Side-chain replacements in a minibinder designed against thioredoxin-1

The target was thioredoxin-1 from Rosistilla: MKLRDLQTLTDSKDQFVLLEFYADWSPCRSLTPCELTAVAAAHQTPLVVEHIDVTQSPGASEAFMIDTVPSVLLYRGGTLFQRWDGPCNPLIIVQDFEQVITEWAVCEACHE

The starting binder had the sequence: SPPFFDFDEVYFRFPEIQRRRGPDYRERLREIVEDLKRLARVSKDPETRRRAKSMASYIERILERQQ

Folding the sequences together gives this model.
């Protein structure tokens, strides 16, 4: 996926976007897409998950300020809600993601 | 067991160095690159050689863009 396509995706206000930057030389990944998709569905919250290989997309890794891999970034509407840099327990990321979307939904409801 | 470290041991040093960024940061990154280049020369596993080369190149780009 091209850098411009990633930037368009992270600007979307219709969904949350989780980006995982990875390399084939890394022994671990930080996302469990099935668990994330299940959480998103349970909260009726649209989610897109994309995986970017930093060895094939050096422009993307520079644009998103990726130094370590894996790194995970959570976006919606151009806003970076959270990032996890370096190896992280995938279930911690699922828990953190659920917390973010729950708080976001409450904040949206408060605006009447 | 081999007289040298495996790839995973070298890999996990990298995120620790990036997190802390002490005064010897660049020298510690260069040590990782040298260990990866040694793995790329001596490993009998083609996948280990490929992974070591790719990671070494990535870290070298980080060292070059320091500014």
């Amino acid at each position: 996926m091209k850098l411009r396509d990633l930037q368009t995706l992270t600007d979307s206000k219709d969904q949350f976007v989780l980006l995982e930057f990875y390399a084939d030389w890394s022994p671990c990944r930080s996302l469990t897409p099935c668990e994330l998709t299940a959480v998103a569905a349970a909260h009726q919250t649209p989610l897109v998950v994309e995986h970017i290989d930093v060895t094939q997309s050096p422009g993307a890794s520079e644009a998103f300020m990726i130094d370590t891999v894996p790194s995970v970034l959570l976006y919606r509407g151009g806003t970076l809600f959270q990032r996890w840099d370096g190896p992280c327990n995938p279930l911690i990321i699922v828990q953190d993601f659920e917390q973010v979307i729950t708080e976001w939904a409450v904040c949206e409801a408060c605006h009447e | 067991s081999p007289p040298f470290f495996d790839f995973d041991e070298v890999y996990f040093r990298f995120p620790e160095i990036q997190r802390r960024r002490g005064p010897d940061y660049r020298e510690r990154l260069r040590e990782i690159v040298e260990d990866l280049k040694r793995l790329a020369r001596v490993s009998k596993d083609p996948e280990t050689r490929r992974r070591a080369k790719s990671m070494a190149s990535y870290i070298e780009r980080i060292l070059e863009r320091q500014q």

All structures, and the effect of every sequence change, were inferred from computational predictions rather than measured.

1. The first mutant, Arg51Tyr + Arg65Ala, removed two positive charges from binder helix 3. The starting design had no reliably modelled placement on the target, so neither arginine had known partners. Of the two sequences, the better predicted binder was the original, which remained the parent sequence. The mutant could not be placed either, leaving the difference unexplained.

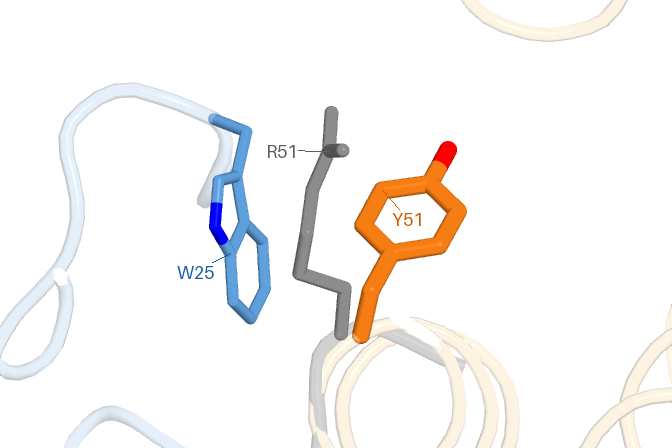
Arg51Tyr near target Trp25, with the old binder overlaid on the new pose, the old side chain gray, the new one orange and target residues blue. Each close-up shows one of several predicted models, with close polar atoms joined by dashes; some don't hold up in repeat predictions, and the text doesn't count them.

2. Tyr58Phe + Ile59Val altered two neighbours in helix 3, again with no established contacts. Under these replacements the predicted interface became stronger, and both were carried forward. The binder now had a defined position, with Phe58 against target Trp25, Val54, Asp67 and Thr68, while Val59 made no consistent contact. This partly nonpolar site may suit a ring without a hydroxyl, although the replacements were not tested separately.

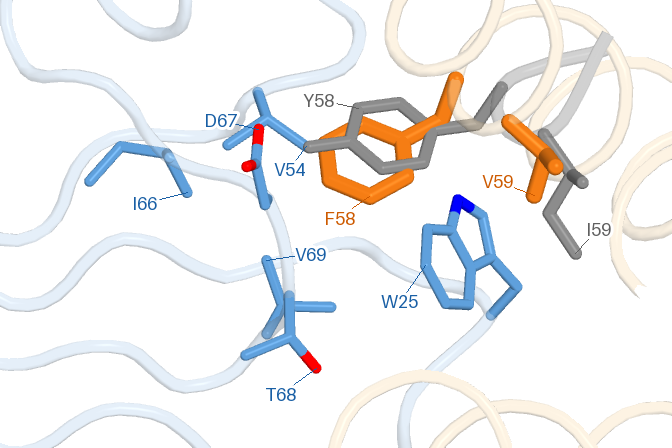
Tyr58Phe + Ile59Val, with target Trp25, Val54 and Ile66 to Val69.

3. Phe7Val + Phe58Ala shortened two aromatic residues, Phe7 in helix 1, which rested on target Trp25, and the newly introduced Phe58. Bearing these replacements, the binder was predicted to bind far less strongly, and the parent sequence was kept. The complex lost its defined arrangement, plausibly because the smaller side chains left Trp25 and its surroundings uncovered.

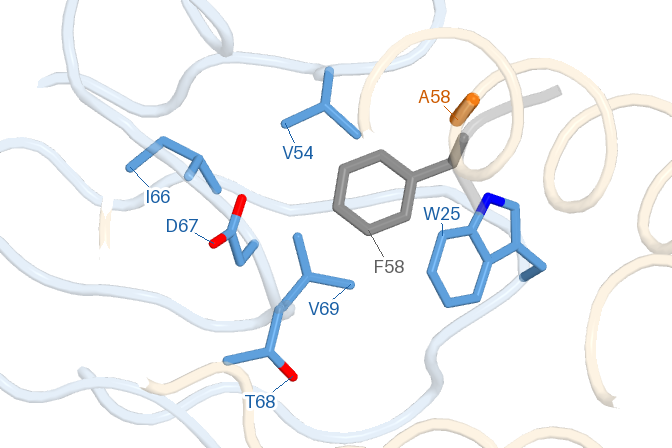
Phe58Ala overlaid on the earlier pose, with target Trp25, Val54 and Ile66 to Val69.

4. Phe7Trp + Tyr11Ser enlarged one helix 1 contact with target Trp25 and shrank another. Tyr11 had lain along target Trp25, Ser26 and Pro27, hydrogen bonding to Ser26. The mutant showed greatly reduced predicted binding and was discarded. No reliable placement remained. Serine keeps a hydroxyl but lacks the ring and reach of tyrosine, though the bulkier Trp7 may also have contributed.

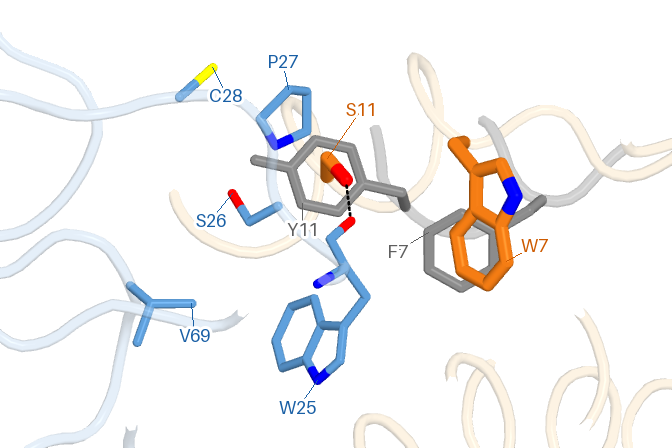
Phe7Trp + Tyr11Ser, with target Trp25 to Cys28 and Val69.

5. Phe7Trp + Phe58Leu again changed both phenylalanines adjoining target Trp25. The binder was now expected to bind much less readily, so the parent sequence stood. Its position on the target became uncertain. Leucine, though hydrophobic, may not fill the space of a flat ring, but its effect could not be separated from that of Trp7.

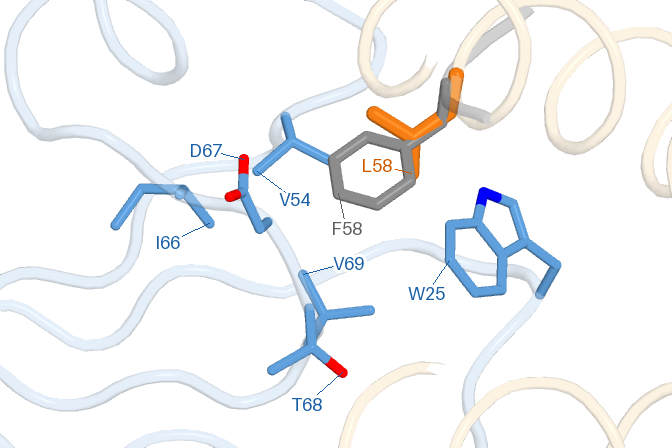
Phe58Leu overlaid on the earlier pose, with target Trp25, Val54 and Ile66 to Val69.

6. Asp8Glu lengthened an acidic helix 1 residue that had no consistent target partner. Of the two sequences, the better predicted binder was the mutant, which became the parent sequence. Glu8 made no lasting contact either, but binder Tyr11 gained contact with target Cys28 and a hydrogen bond to the Val69 backbone, and binder Phe12 reached target Pro27. Glutamate favors helices more than aspartate does and may have helped to seat helix 1.

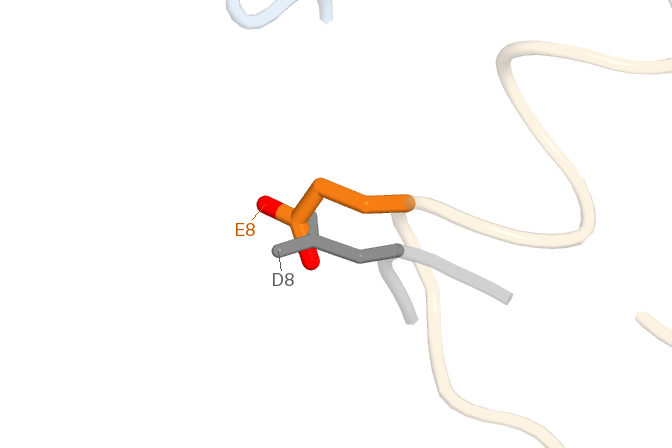
Asp8Glu, with no target residue near enough to be drawn.

7. Ile62Val removed a methyl group from a helix 3 residue touching target Asp67. The modelled interface became neither appreciably stronger nor weaker, and the replacement was not adopted. Valine kept the contact, suggesting that the extra carbon contributed little.

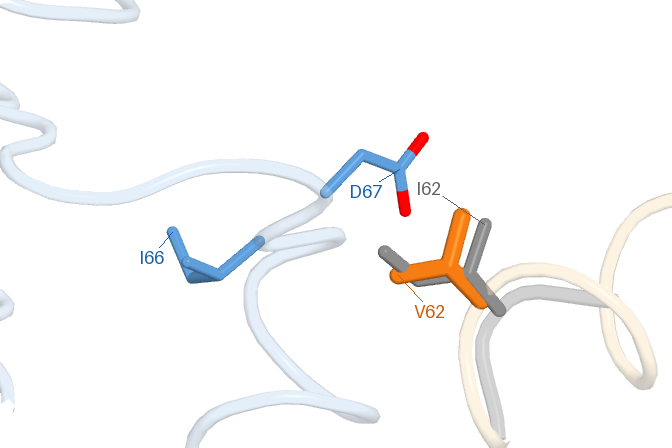
Ile62Val, with target Ile66 and Asp67.

8. Phe12Trp + Ser54Asp changed a helix 1 residue lying on target Pro27 and a helix 3 residue beside target Trp25. With these replacements the binder was predicted to bind more strongly, and both were retained. Trp12 spanned target Pro27, Cys28 and Pro87, while Asp54 touched target Thr55 and sat near the like-charged Asp24. The broader ring over a nonpolar patch seemed the likelier benefit, though neither change was isolated.

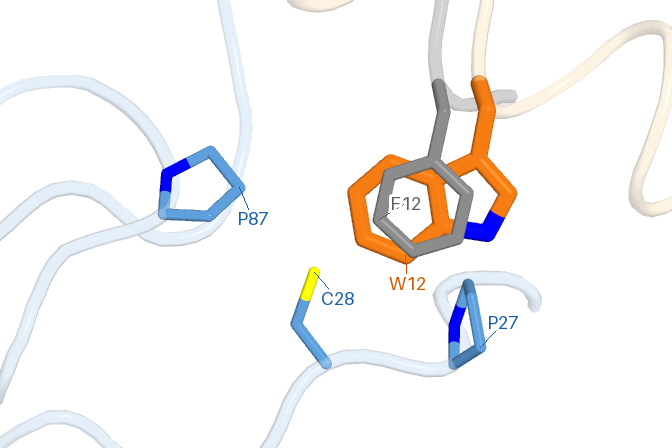
Phe12Trp, with target Pro27, Cys28 and Pro87.

9. Tyr11Asn replaced the ring that covered target Trp25 to Cys28 and hydrogen bonded to Ser26 and the Val69 backbone. The mutant showed sharply reduced predicted binding and was rejected. It could no longer be positioned reliably. This single replacement established the importance of Tyr11 in the model, probably because a short polar side chain, whether asparagine or serine, cannot both cover the loop and reach those partners.

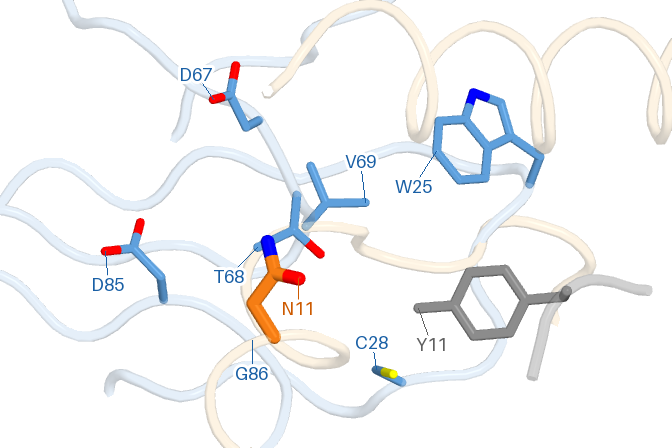
Tyr11Asn overlaid on the earlier pose, with target residues including Trp25, Cys28 and Val69.

10. Arg51Val + Arg65Tyr removed two helix 3 arginines. Arg51 had lain against target Trp25 and hydrogen bonded to its backbone, while Arg65 formed salt bridges with target Glu62 and Asp67 and a hydrogen bond to the Ile66 backbone. The binder was now expected to bind far less readily, and the parent sequence was kept. No dependable complex emerged, consistent with an acidic surface needing long, positive partners.

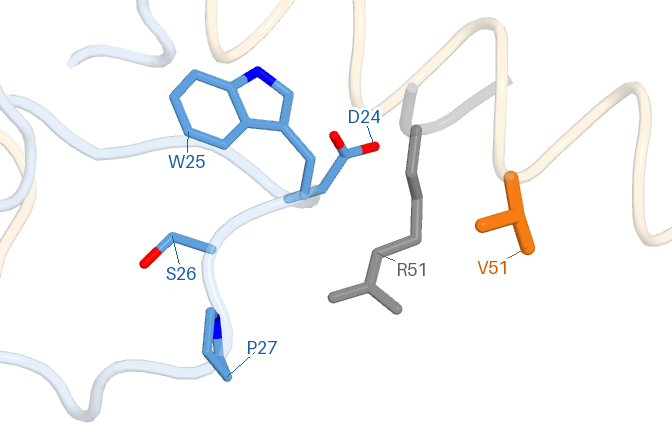
Arg51Val overlaid on the earlier pose, with target Asp24 to Pro27.

11. Phe7Trp + Arg21His altered the helix 1 contact with target Trp25 and a loop arginine that formed a salt bridge with target Asp67. The better predicted binder was, by a wide margin, the parent sequence, which stayed. The mutant's placement was unresolved. Histidine, shorter and mostly neutral, would hardly preserve the bridge. Every mutant containing Trp7 had also fared badly, although each carried another replacement.

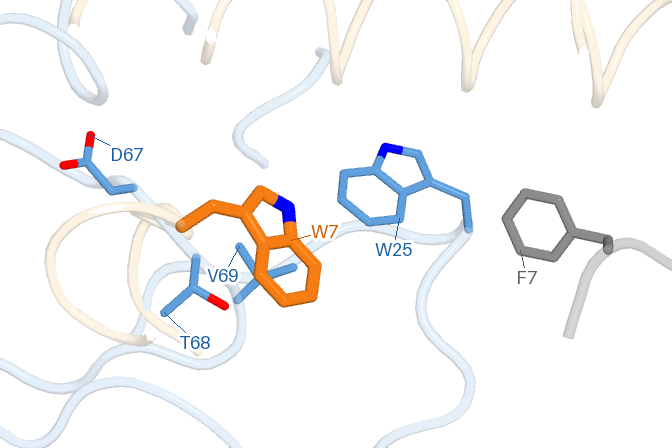
Phe7Trp overlaid on the earlier pose, with target Trp25 and Asp67 to Val69.

12. Arg21Val + Arg65Phe substituted hydrophobic residues for both arginines paired with target Asp67. Under these replacements the predicted interface became much weaker, and neither was kept. The binder had no well-defined position, probably because target Asp67 and Glu62 had lost their countercharges.

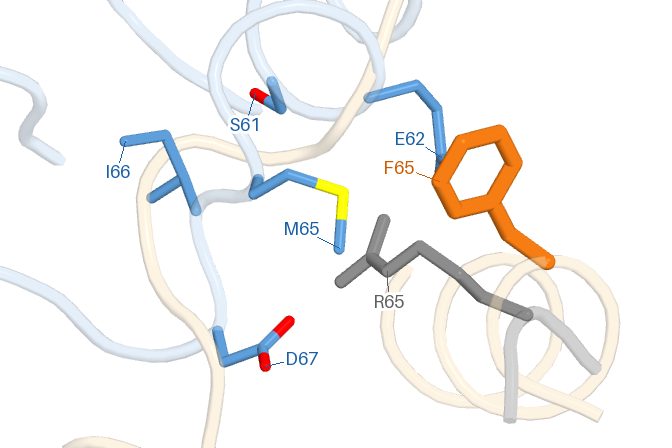
Arg65Phe overlaid on the earlier pose, with target Ser61, Glu62 and Met65 to Asp67.

13. Tyr25Arg + Met55Phe changed a helix 2 residue with no regular target contact and a helix 3 residue resting on target Trp25. The binder was predicted to bind with essentially unchanged strength, so the parent sequence remained. Binder Arg25 found no partner, Phe55 kept the tryptophan contact, and binder Glu8 lost a contact it had by then made with target Pro27. Position 55 apparently accepted either large hydrophobic side chain.

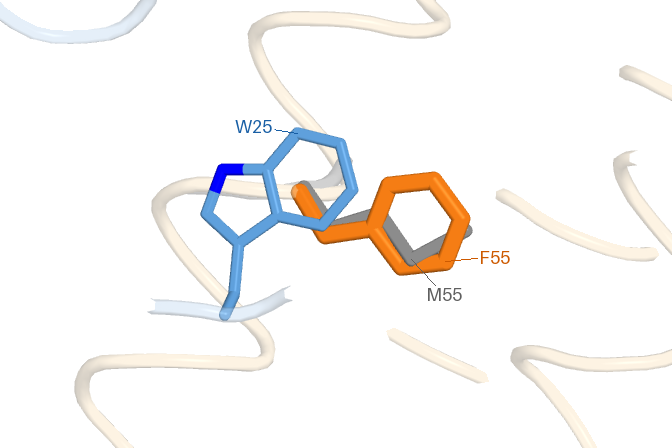
Met55Phe, with target Trp25.

14. Phe7Leu + Arg51Lys changed two binder residues lying against target Trp25, the arginine also hydrogen bonding to its backbone. The mutant showed improved predicted binding and became the parent sequence. Leu7 still touched Trp25, while Lys51 contacted target Asp24 and Trp25 without the hydrogen bond. The contacts did not clearly explain the gain, but neither a ring at position 7 nor that bond appeared essential.

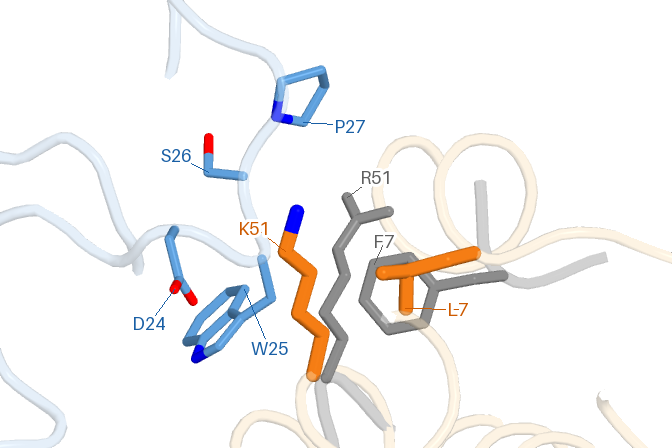
Phe7Leu + Arg51Lys, with target Asp24 to Pro27.

15. Lys51Arg + Gln66Glu restored the arginine beside target Asp24 and Trp25 and charged a helix 3 residue that only grazed target Asp67. The binder was expected to bind about as readily as before, and the mutant was set aside. Arg51 formed a salt bridge with Asp24, but Glu66 put a negative charge near Asp67, and binder Arg65 lost its bridge to target Glu62. These effects may have cancelled.

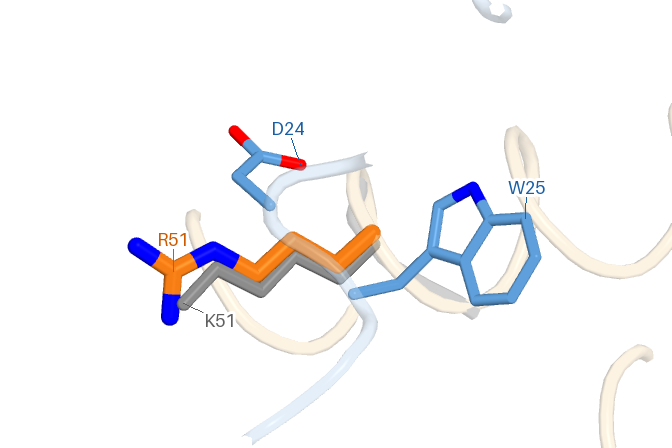
Lys51Arg, with target Asp24 and Trp25.

16. Pro15Val + Ile62Val changed a helix 1 proline touching target Pro87 and the helix 3 isoleucine against target Asp67. Of the two sequences, the mutant was the better predicted binder, and both replacements were carried forward. Each valine kept its predecessor's contact, and binder Arg65 additionally reached target Met65. Since Ile62Val alone had been neutral in an earlier background, Pro15Val was the likelier cause, perhaps by restoring a backbone hydrogen bond donor within the helix.

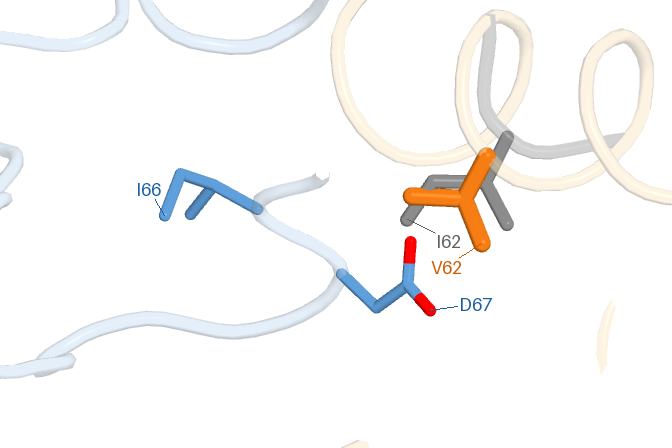
Ile62Val, with target Ile66 and Asp67.

17. Gln18Glu + Val42Asp introduced two acidic residues. Gln18 in helix 1 had touched target Thr68 and hydrogen bonded to the Asp67 backbone, whereas Val42 in helix 2 had no consistent partner. The modelled interface became neither clearly stronger nor weaker, and the parent sequence was retained. Glu18 touched both target residues but lost the hydrogen bond and brought like charges together, while Asp42 made no stable contact. A new salt bridge from binder Arg61 to target Glu62 may have compensated.

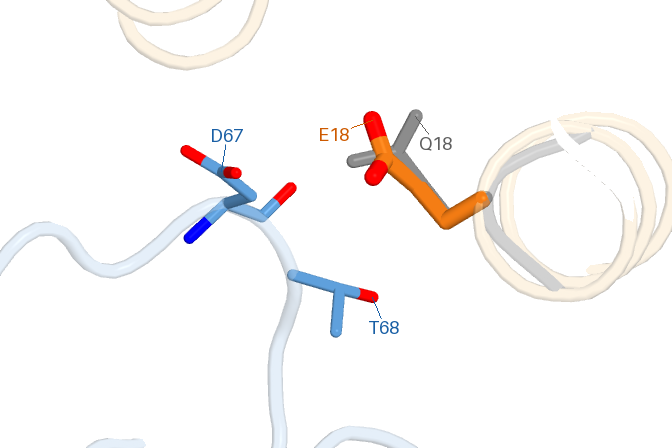
Gln18Glu, with target Asp67 and Thr68.

18. Glu8Arg + Phe14Asp changed two helix 1 residues, which touched target Pro27 and Thr68, respectively. Bearing these replacements, the binder was predicted to bind far less strongly, and both were dropped. No trustworthy placement was found. Exchanging a ring for a carboxylate near target Asp67 was a plausible cause, though the charge reversal at position 8 could have contributed.

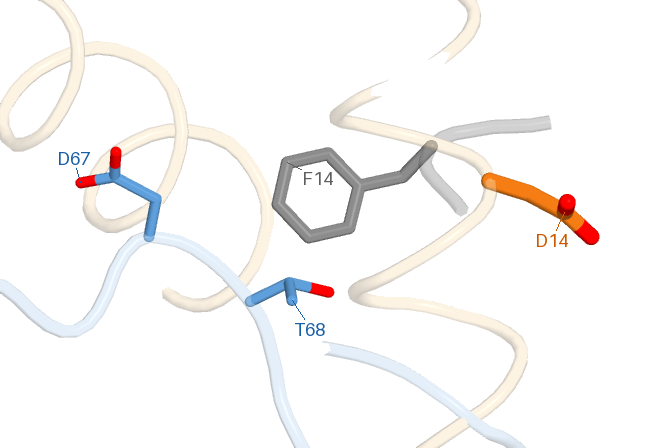
Phe14Asp overlaid on the earlier pose, with target Asp67 and Thr68.

19. Leu7Gln + Phe14Val replaced a leucine that by now only brushed target Trp25 and the ring resting on target Thr68. The mutant showed markedly reduced predicted binding and was not kept. Gln7 touched Trp25, but Val14 had no consistent contact. Binder Tyr11 gained contact with target Val69 but lost its hydrogen bond to Ser26, and both it and binder Trp12 lost target Cys28. Helix 1 may have shifted without the support of Phe14, although Gln7 could share responsibility.

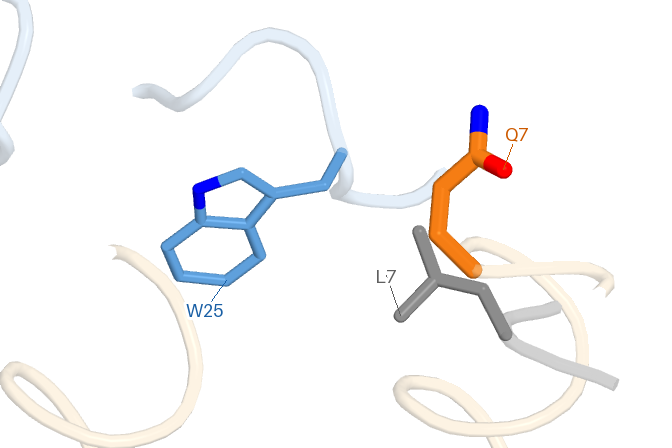
Leu7Gln, with target Trp25.

The best design was mutant 16, which had a confidently modelled interface and far better predicted binding than the start. It combined Phe7Leu + Asp8Glu + Phe12Trp + Pro15Val + Arg51Lys + Ser54Asp + Tyr58Phe + Ile59Val + Ile62Val in the sequence: SPPFFDLEEVYWRFVEIQRRRGPDYRERLREIVEDLKRLARVSKDPETRRKAKDMASFVERVLERQQ

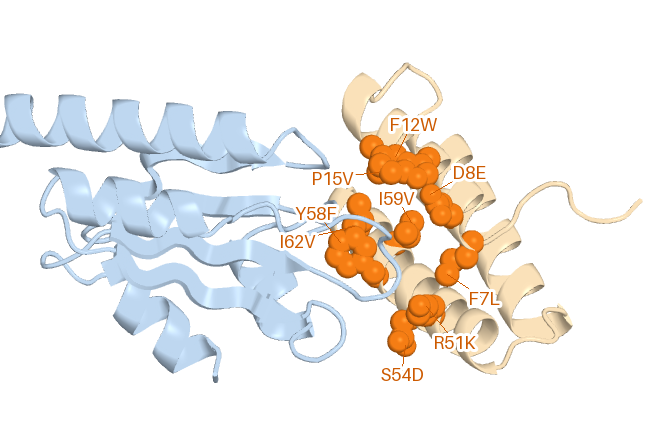
The final complex, with the target pale blue, the binder pale orange and side chains differing from the start as orange spheres.

Overall, the predictions favored aromatic coverage of the target's Trp25 to Cys28 loop and the surface beside it. The clearest requirement was binder Tyr11, which combined a ring with hydrogen bonds to target Ser26 and the Val69 backbone. Paired replacements also supported Phe58 among target Trp25, Val54 and Ile66 to Thr68, Trp12 over target Pro27, Cys28 and Pro87, and Phe14 on target Thr68. The target's acidic residues were best met by long, positive side chains, with binder Arg21 and Arg65 at Asp67, Arg65 also at Glu62, and Arg50 and either lysine or arginine at position 51 near Asp24.

At the margins, the predictions favored glutamate at binder position 8 and valine at 15, and accepted leucine or phenylalanine at 7, methionine or phenylalanine at 55, and isoleucine or valine at 62. Extra acidic residues near target Asp67 brought no net predicted gain. The changes to avoid were shrinking the aromatic residues at 11, 14 and 58, removing the positive charges at 21, 51 and 65, and placing tryptophan at 7, although only the loss of Tyr11 was tested alone.